The target is a bacterial YqgF/RNase H-like domain-containing protein, and the binder is a nanobody.

Target sequence: MSDNPKKWILAIDPGSDKVGFAVVNYDLSHGEMGIVYLAELHRMFKRLCEVPVETAPQAVVIGNGTAAAIVCRLYNALELELPVRFAEEKNTTYKARARYFADNPPTGFWRLVPIGLQLPARPVDDYAAWLIGEKYLVENKLVEPAQ

Starting nanobody: EVQLVESGGGLVQPGGSLRLSCAASGRSISTAFMAWYRQAPGKGRELVAGITSDGSTHYADSVKGRFTISRDNAKNTLYLQMNSLRPEDTAVYYCAAVWNVEDEGGLLYERFYAYWGQGTLVTVSS

Structure prediction before any mutation:
């Protein structure tokens, strides 16, 4: 028969200007990821969270950084029904850089330079959000095998 | 929209009791994270007591054993019963709320609460 819908969470790397988001599946893979300005955050929440219950995320998971409260209050003002959870975000920026470079390896001359001496070509807040979602799922023992 | 209105403040002698009420409108409080905060003159705002969406409670050490937070979902009202009042309990007391937050520790930092009342003054004076 048909498979059950894949369980996922919407993970958030909060910020006062830019906000990273990631669809994080229970097998720790990611779906859509991106970076939005705070002013457009409401549109992202509505697009991903105002959906039929069978396709909705299980929770919105916000990294517990200094801007988490702003994001939480904006979500609450939309009166959406999904639960909000928090996750520790220590060291996510460093690990996000590593994952960015795994997906976007240096080319040409830059292959000769150690990764620690390079900067990503763009912000990596979306990769940070993915890491936040993974941490939440692992720490709460919610990880499920791929189907 | 959601509004919180505190009442029940007043002047009371040391050792006395008061019950504060926070009437909520616009949304049921049955699943809210709610708290009482207070601010004494010239001081920062501090947590007094909190109640989670599932009914678990937390108290500041300075009020533990003397104050009781509770809610009546049928009346959509949060309460703070204050017994054995002391002069240092003199402050403006604020009701705060946020919905859909699930926290394993049962305590939220002040900045996460989305809605706040106007406050009610409690004066404990001999």
């Amino acid at each position: 028969m048909s498979d059950n819908p894949k369980k996922w969470i919407l993970a958030i790397d909060p910020g006062s200007d830019k906000v990273g988001f990631a669809v994080v599946n229970y097998d720790l893979s990611h779906g859509e990821m991106g970076i939005v300005y705070l002013a457009e955050l409401h549109r992202m929440f509505k697009r991903l969270c105002e959906v039929p219950v069978e396709t909705a995320p299980q929770a919105v998971v916000i990294g517990n950084g200094t801007a988490a409260a702003i994001v939480c209050r904006l979500y609450n003002a939309l009166e959406l029904e999904l639960p909000v959870r928090f996750a520790e975000e220590k060291n996510t920026t460093y690990k996000a850089r590593a994952r960015y470079f795994a997906d976007n390896p240096p080319t040409g001359f830059w292959r000769l330079v150690p990764i620690g001496l390079q900067l990503p070509a763009r912000p990596v807040d979306d990769y940070a959000a993915w890491l936040i979602g993974e941490k939440y799922l692992v720490e709460n023992k919610l990880v499920e095998p791929a189907q | 929209e959601v509004q919180l209105v505190e009442s029940g403040g007043g002047l009371v002698q040391p050792g006395g009791s008061l019950r504060l009420s926070c009437a909520a409108s616009g949304r049921s409080i049955s699943t809210a994270f709610m708290a009482w905060y207070r601010q004494a003159p010239g001081k920062g705002r501090e947590l007094v007591a909190g109640i989670t969406s599932d009914g678990s409670t937390h108290y500041a050490d300075s009020v533990k054993g003397r104050f009781t937070i509770s809610r009546d979902n049928a009346k959509n009202t949060l309460y703070l019963q204050m017994n054995s009042l002391r002069p240092e309990d003199t402050a403006v007391y604020y009701c705060a709320a946020v919905w859909n937050v699930e926290d394993e520790g049962g305590l939220l930092y002040e900045r996460f609460y989305a809605y706040w009342g106007q406050g009610t003054l409690v004066t404990v004076s001999s």

Both chains are numbered sequentially, without an antibody numbering scheme. The target site comprises helical residues (A68, A69, C72, R73, N76, A77), a loop (E79 to P83) and a strand (V84 to F86), which the nanobody engages mainly through CDR3. All structures and changes in binding described here are computational predictions, not experimental observations. Each mutant is built on, and compared with, the best design so far.

## Mutant 1: N100V

In CDR3, N100 rests against target E81 and shares a backbone hydrogen bond with target V84. Valine here is predicted to weaken binding, so the starting design stands. The mutant cannot be placed reliably on the target. A branched, nonpolar side chain may suit the acidic E81 and the nearby backbone less well than a small amide.

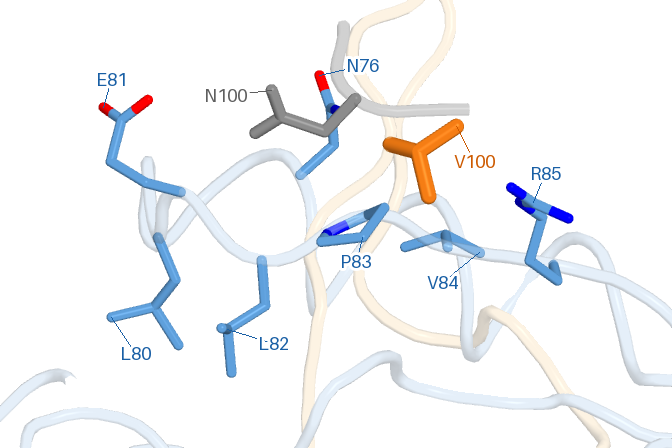
N100V laid onto the earlier pose near target N76 and L80 to R85, with the old side chain gray, the new one orange and target residues blue. Each close-up shows one of several predicted models, with close polar atoms joined by dashes; the text follows the consensus of the predictions, so the two can differ.

## Mutant 2: Y115F

This mutation removes the hydroxyl from CDR3 residue Y115, which only grazes target N76 and A77. It is predicted to strengthen binding and is carried forward. F115 packs against target N76, while nanobody V101 loses contact with target F86. Without a hydroxyl that needs water or a bonding partner, the ring probably settles more easily onto the helix.

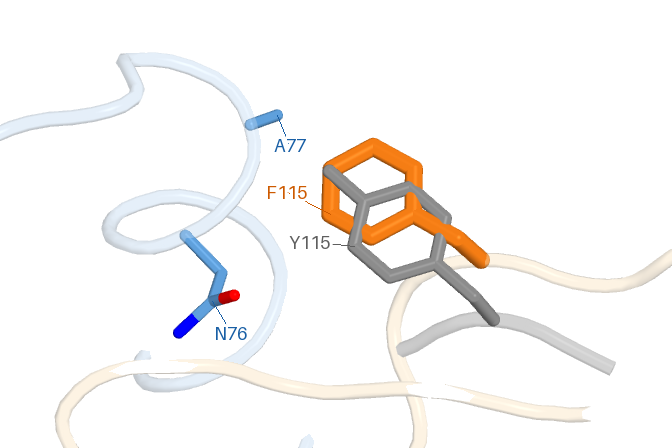
Y115F beside target N76 and A77.

## Mutant 3: F33Q

F33, in CDR1, makes no consistent contact with the target. Replacing it with glutamine is predicted to strengthen binding, and the mutation is kept. Q33 also stays off the target, but nanobody V101 regains its contact with target F86. The effect is presumably indirect, perhaps through the way CDR3 lies against the nanobody's body.

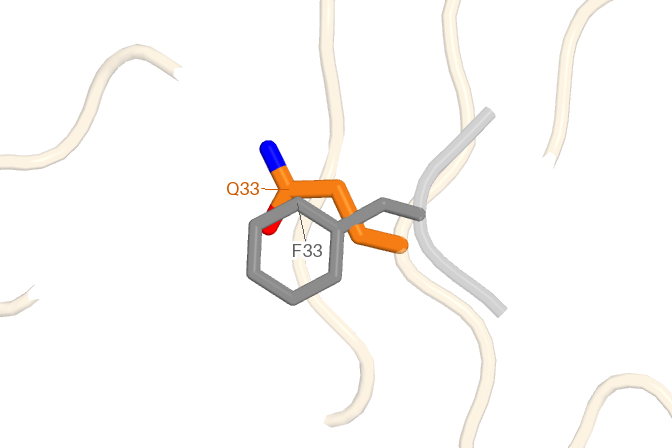
F33Q, with no target residue close enough to show.

## Mutant 4: R27Y

R27 in CDR1 engages the target loop, lying against E79, hydrogen-bonding to the L80 backbone and forming a salt bridge with E81. Tyrosine is predicted to weaken binding sharply and is not kept. No dependable binding geometry emerges. A neutral ring cannot form the salt bridge and is probably a poor match for this acidic loop.

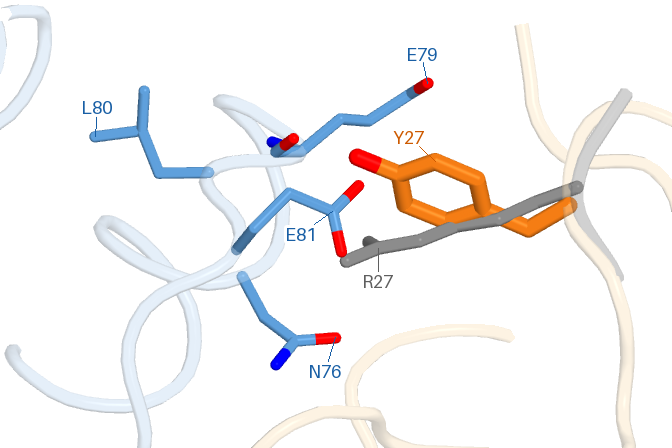
R27Y laid onto the earlier pose, with target N76, E79, L80 and E81.

## Mutant 5: R27T and Y113I

Threonine replaces the loop-binding R27, and isoleucine replaces CDR3 residue Y113, which just brushes target R73. Together they are predicted to weaken binding greatly, and both are dropped. The complex is again uncertain. Threonine lacks arginine's reach and charge, a plausible cause, although the part played by Y113I cannot be separated.

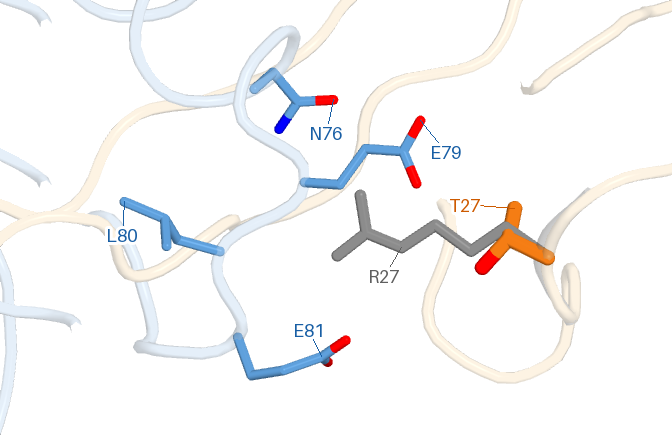
R27T laid onto the earlier pose, with target N76, E79, L80 and E81.

## Mutant 6: R27K and F112M

R27K retains a positive charge beside the target loop, while F112M replaces a CDR3 ring seated among target A68, A69, C72 and F86. Predicted binding weakens substantially, so neither is retained. No reliable arrangement is obtained. Lysine may not reproduce arginine's hydrogen bonding, and methionine may cover the nonpolar patch less fully; either or both could be responsible.

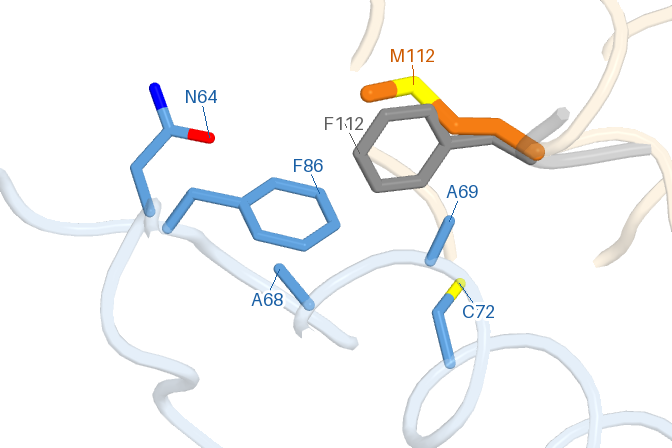
F112M laid onto the earlier pose, with target N64, A68, A69, C72 and F86.

## Mutant 7: M34L and Y109D

Neither M34 in CDR1 nor Y109 in CDR3 touches the target consistently. The pair is predicted to strengthen binding and joins the best design so far. The new residues also lack lasting contacts, but nanobody R111 trades its packing against target A69 for a hydrogen bond to the target T66 backbone. The contacts do not clearly explain the gain, and neither mutation can be credited alone.

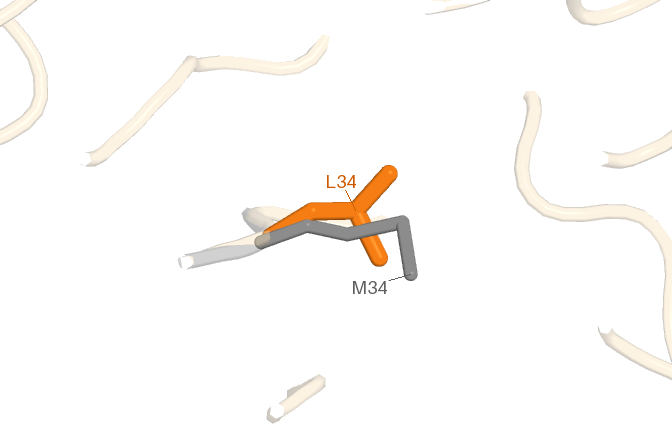
M34L, with no target residue close enough to show.

## Mutant 8: R111K and Y113M

In CDR3, R111 now bonds to the backbone of target T66 and, through its own backbone, to target R73, which nanobody Y113 grazes. Changing both is predicted to strengthen binding, and both mutations are carried forward.

K111 keeps the bond to R73 and packs against target A69 instead of bonding to T66, while M113 remains peripheral. Nanobody framework residue V2 gains packing and a backbone hydrogen bond with target E79, and nanobody V98 loses its packing on target N76. The nanobody may be seated a little differently, but each mutation's share is unresolved.

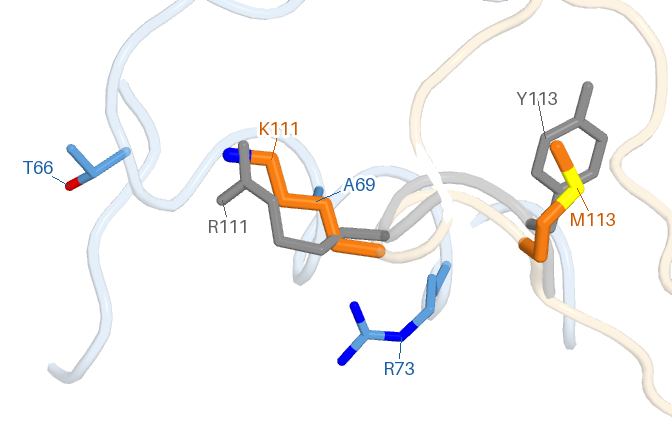
R111K and Y113M near target T66, A69 and R73.

## Mutant 9: L108R and F115K

Two nonpolar CDR3 residues become positively charged: L108, which lies against target F86, and F115, which lies against target N76. The combination is predicted to weaken binding and is set aside.

R108 still meets F86 and adds a hydrogen bond to target N64, but K115 has no stable contact. Nanobody residues 100 to 102 gain packing, whereas V2 leaves target E79 and R27 loses its bond to target L80. These losses, with that of the ring on N76, may outweigh the gains.

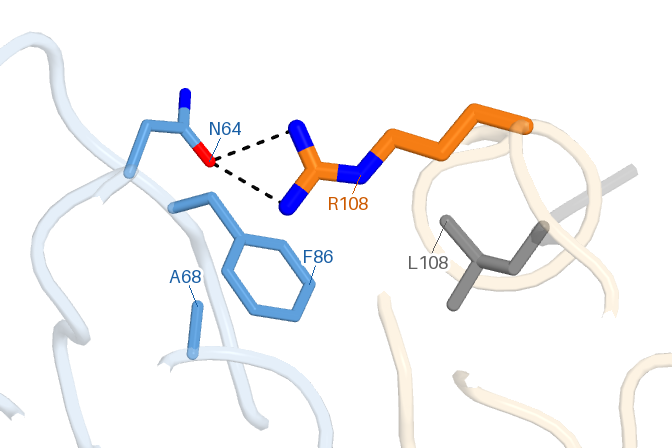
L108R beside target N64, A68 and F86.

## Mutant 10: E102L and K111D

CDR3 residue E102 packs and forms a salt bridge with target R85, and nanobody K111 contacts target A69 and R73. Binding is predicted to weaken when both are replaced, leaving the best design so far unchanged.

L102 packs against target P83 and R85 and bonds backbone to backbone with target V84, but the salt bridge is gone. D111 retains the R73 bond and loses A69. Extra packing by nanobody V98 and V101 apparently does not compensate, and either mutation could account for the decline.

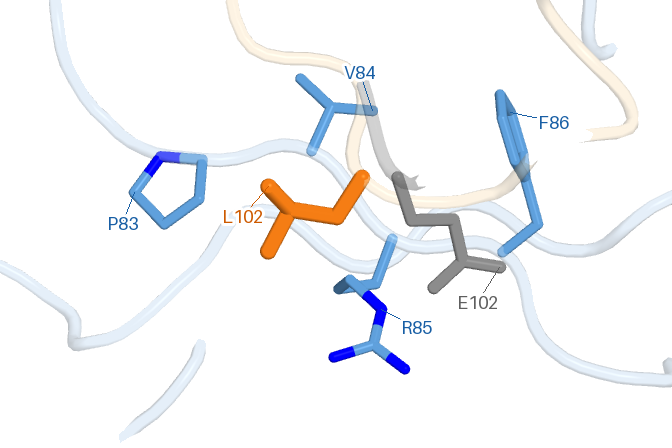
E102L along target P83, V84, R85 and F86.

## Mutant 11: F112I

Nanobody F112 spans the target's helix and strand, touching A68, A69, C72 and F86. Isoleucine is predicted to weaken binding markedly and is rejected. I112 reaches only F86. Nanobody V2 also leaves target E79, and R27 shifts its hydrogen bond from target L80 to N76, although V101 gains packing on the target strand. The shorter, branched side chain seems unable to bridge the patch.

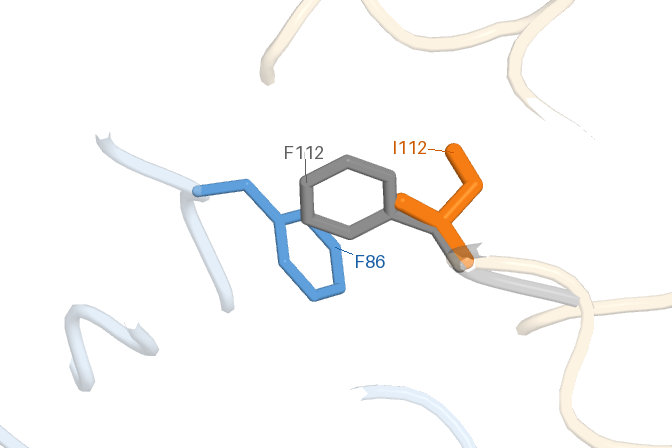
F112I beside target F86, with the earlier nanobody laid onto the new pose.

## Mutant 12: F112M

Methionine now replaces the same bridging ring with no accompanying mutation. It is predicted to weaken binding severely, so F112 stays. M112 touches target A69, C72 and F86 but misses A68, and nanobody V2 loses its bond to target E79. With isoleucine, this suggests that the patch favors a broad, flat ring over nonpolar character alone. F112M could thus explain mutant 6 by itself, leaving the effect of R27K unknown.

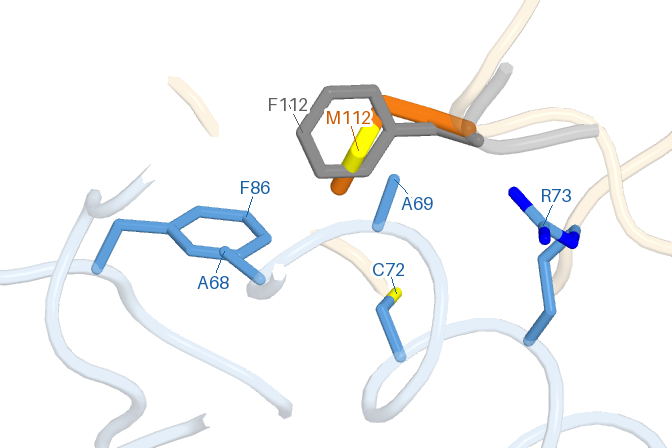
F112M among target A68, A69, C72, R73 and F86.

## Mutant 13: K111R and F115R

Arginine replaces both K111, which contacts target A69 and R73, and F115, which rests on target N76. This mutant is predicted to weaken binding and is not adopted. R111 keeps only the backbone bond to R73, and R115 finds no lasting partner. Nanobody V2 leaves target E79, and the hydrogen bonds of nanobody R27 and N100 change. Lost packing on the helix is a plausible cause, and both mutations remove some.

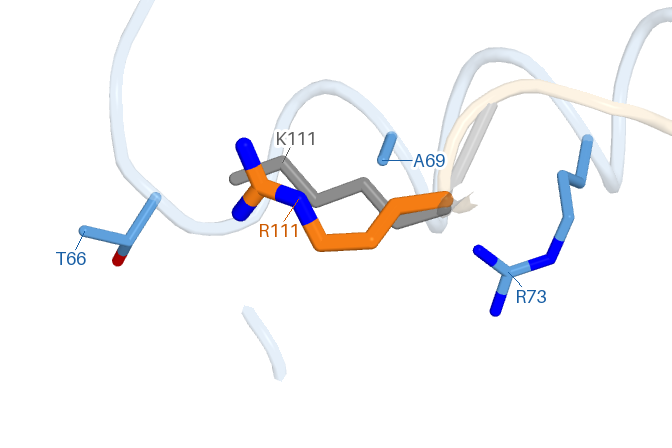
K111R near target T66, A69 and R73.

## Mutant 14: V98T and A114G

In CDR3, V98 lightly touches target C72 and N76, while A114 sits against target R73 and N76. The two mutations are predicted to weaken binding greatly and are discarded. The bound geometry is uncertain. Glycine removes a contacting methyl group and adds flexibility, and threonine adds polarity, so either might unsettle CDR3 against the helix.

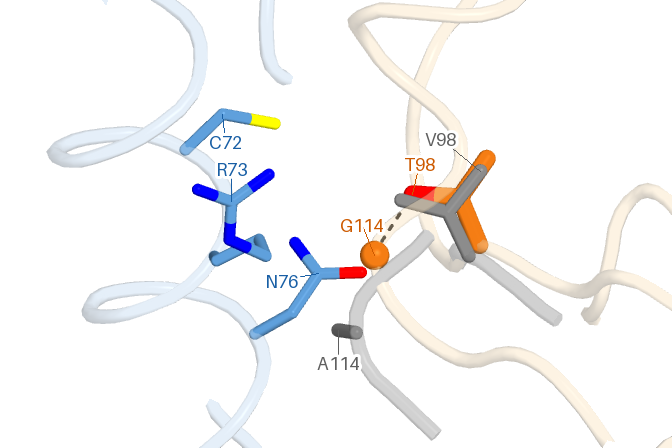
A114G and V98T near target C72, R73 and N76.

## Mutant 15: F115H

A smaller, more polar ring replaces F115 where it meets target N76. Predicted binding weakens sharply, and phenylalanine is retained. H115 makes no consistent contact. Nanobody V2 leaves target E79, and N100 exchanges its bond to the target E81 backbone for packing, while E102 gains contacts with target P83 and V84. A preference for a nonpolar ring would fit this result and those involving tyrosine, lysine and arginine here.

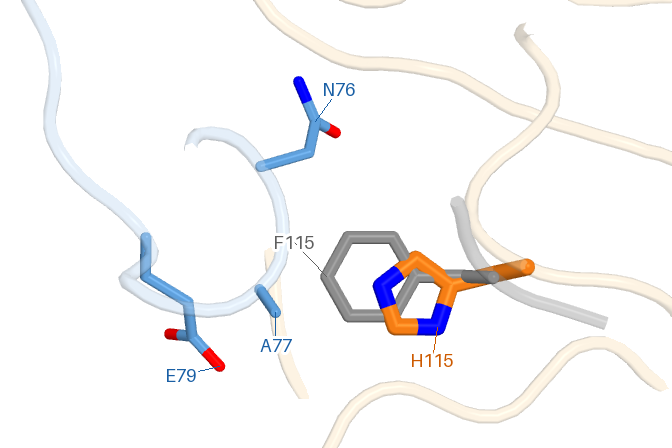
F115H beside target N76, A77 and E79.

## The resulting design

Mutant 8 is the best overall. Its accumulated mutations, F33Q, M34L, Y109D, R111K, Y113M and Y115F, are together predicted to strengthen binding greatly relative to the start.

Final nanobody: EVQLVESGGGLVQPGGSLRLSCAASGRSISTAQLAWYRQAPGKGRELVAGITSDGSTHYADSVKGRFTISRDNAKNTLYLQMNSLRPEDTAVYYCAAVWNVEDEGGLLDEKFMAFWGQGTLVTVSS

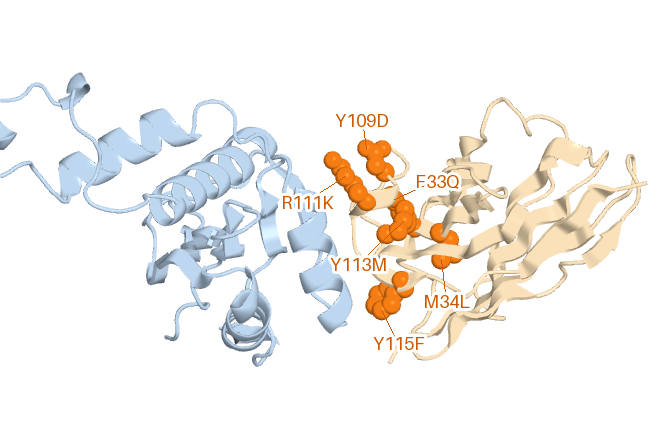
The final complex, with the target pale blue, the nanobody pale orange and side chains that differ from the start as orange spheres.

The predictions favor two phenylalanines in CDR3: F112 across target A68, A69, C72 and F86, and F115 against target N76. They also favor arginine at nanobody position 27, beside the acidic target loop, and asparagine at 100, where the side chain bonds to the target E81 backbone and the main chain to target V84 and R85. Nanobody V2 and W99 add backbone bonds to target E79 and N76, respectively.

Evidence from paired mutations is less decisive but supports an acidic E102 opposite target R85, K111 against target A69, and a small A114 on the helix. Away from the interface, glutamine is favored over phenylalanine at nanobody position 33. The predictions disfavor isoleucine or methionine at 112, polar or charged residues at 115, tyrosine at 27 and valine at 100, and new contacts elsewhere do not appear to make up for losing either phenylalanine.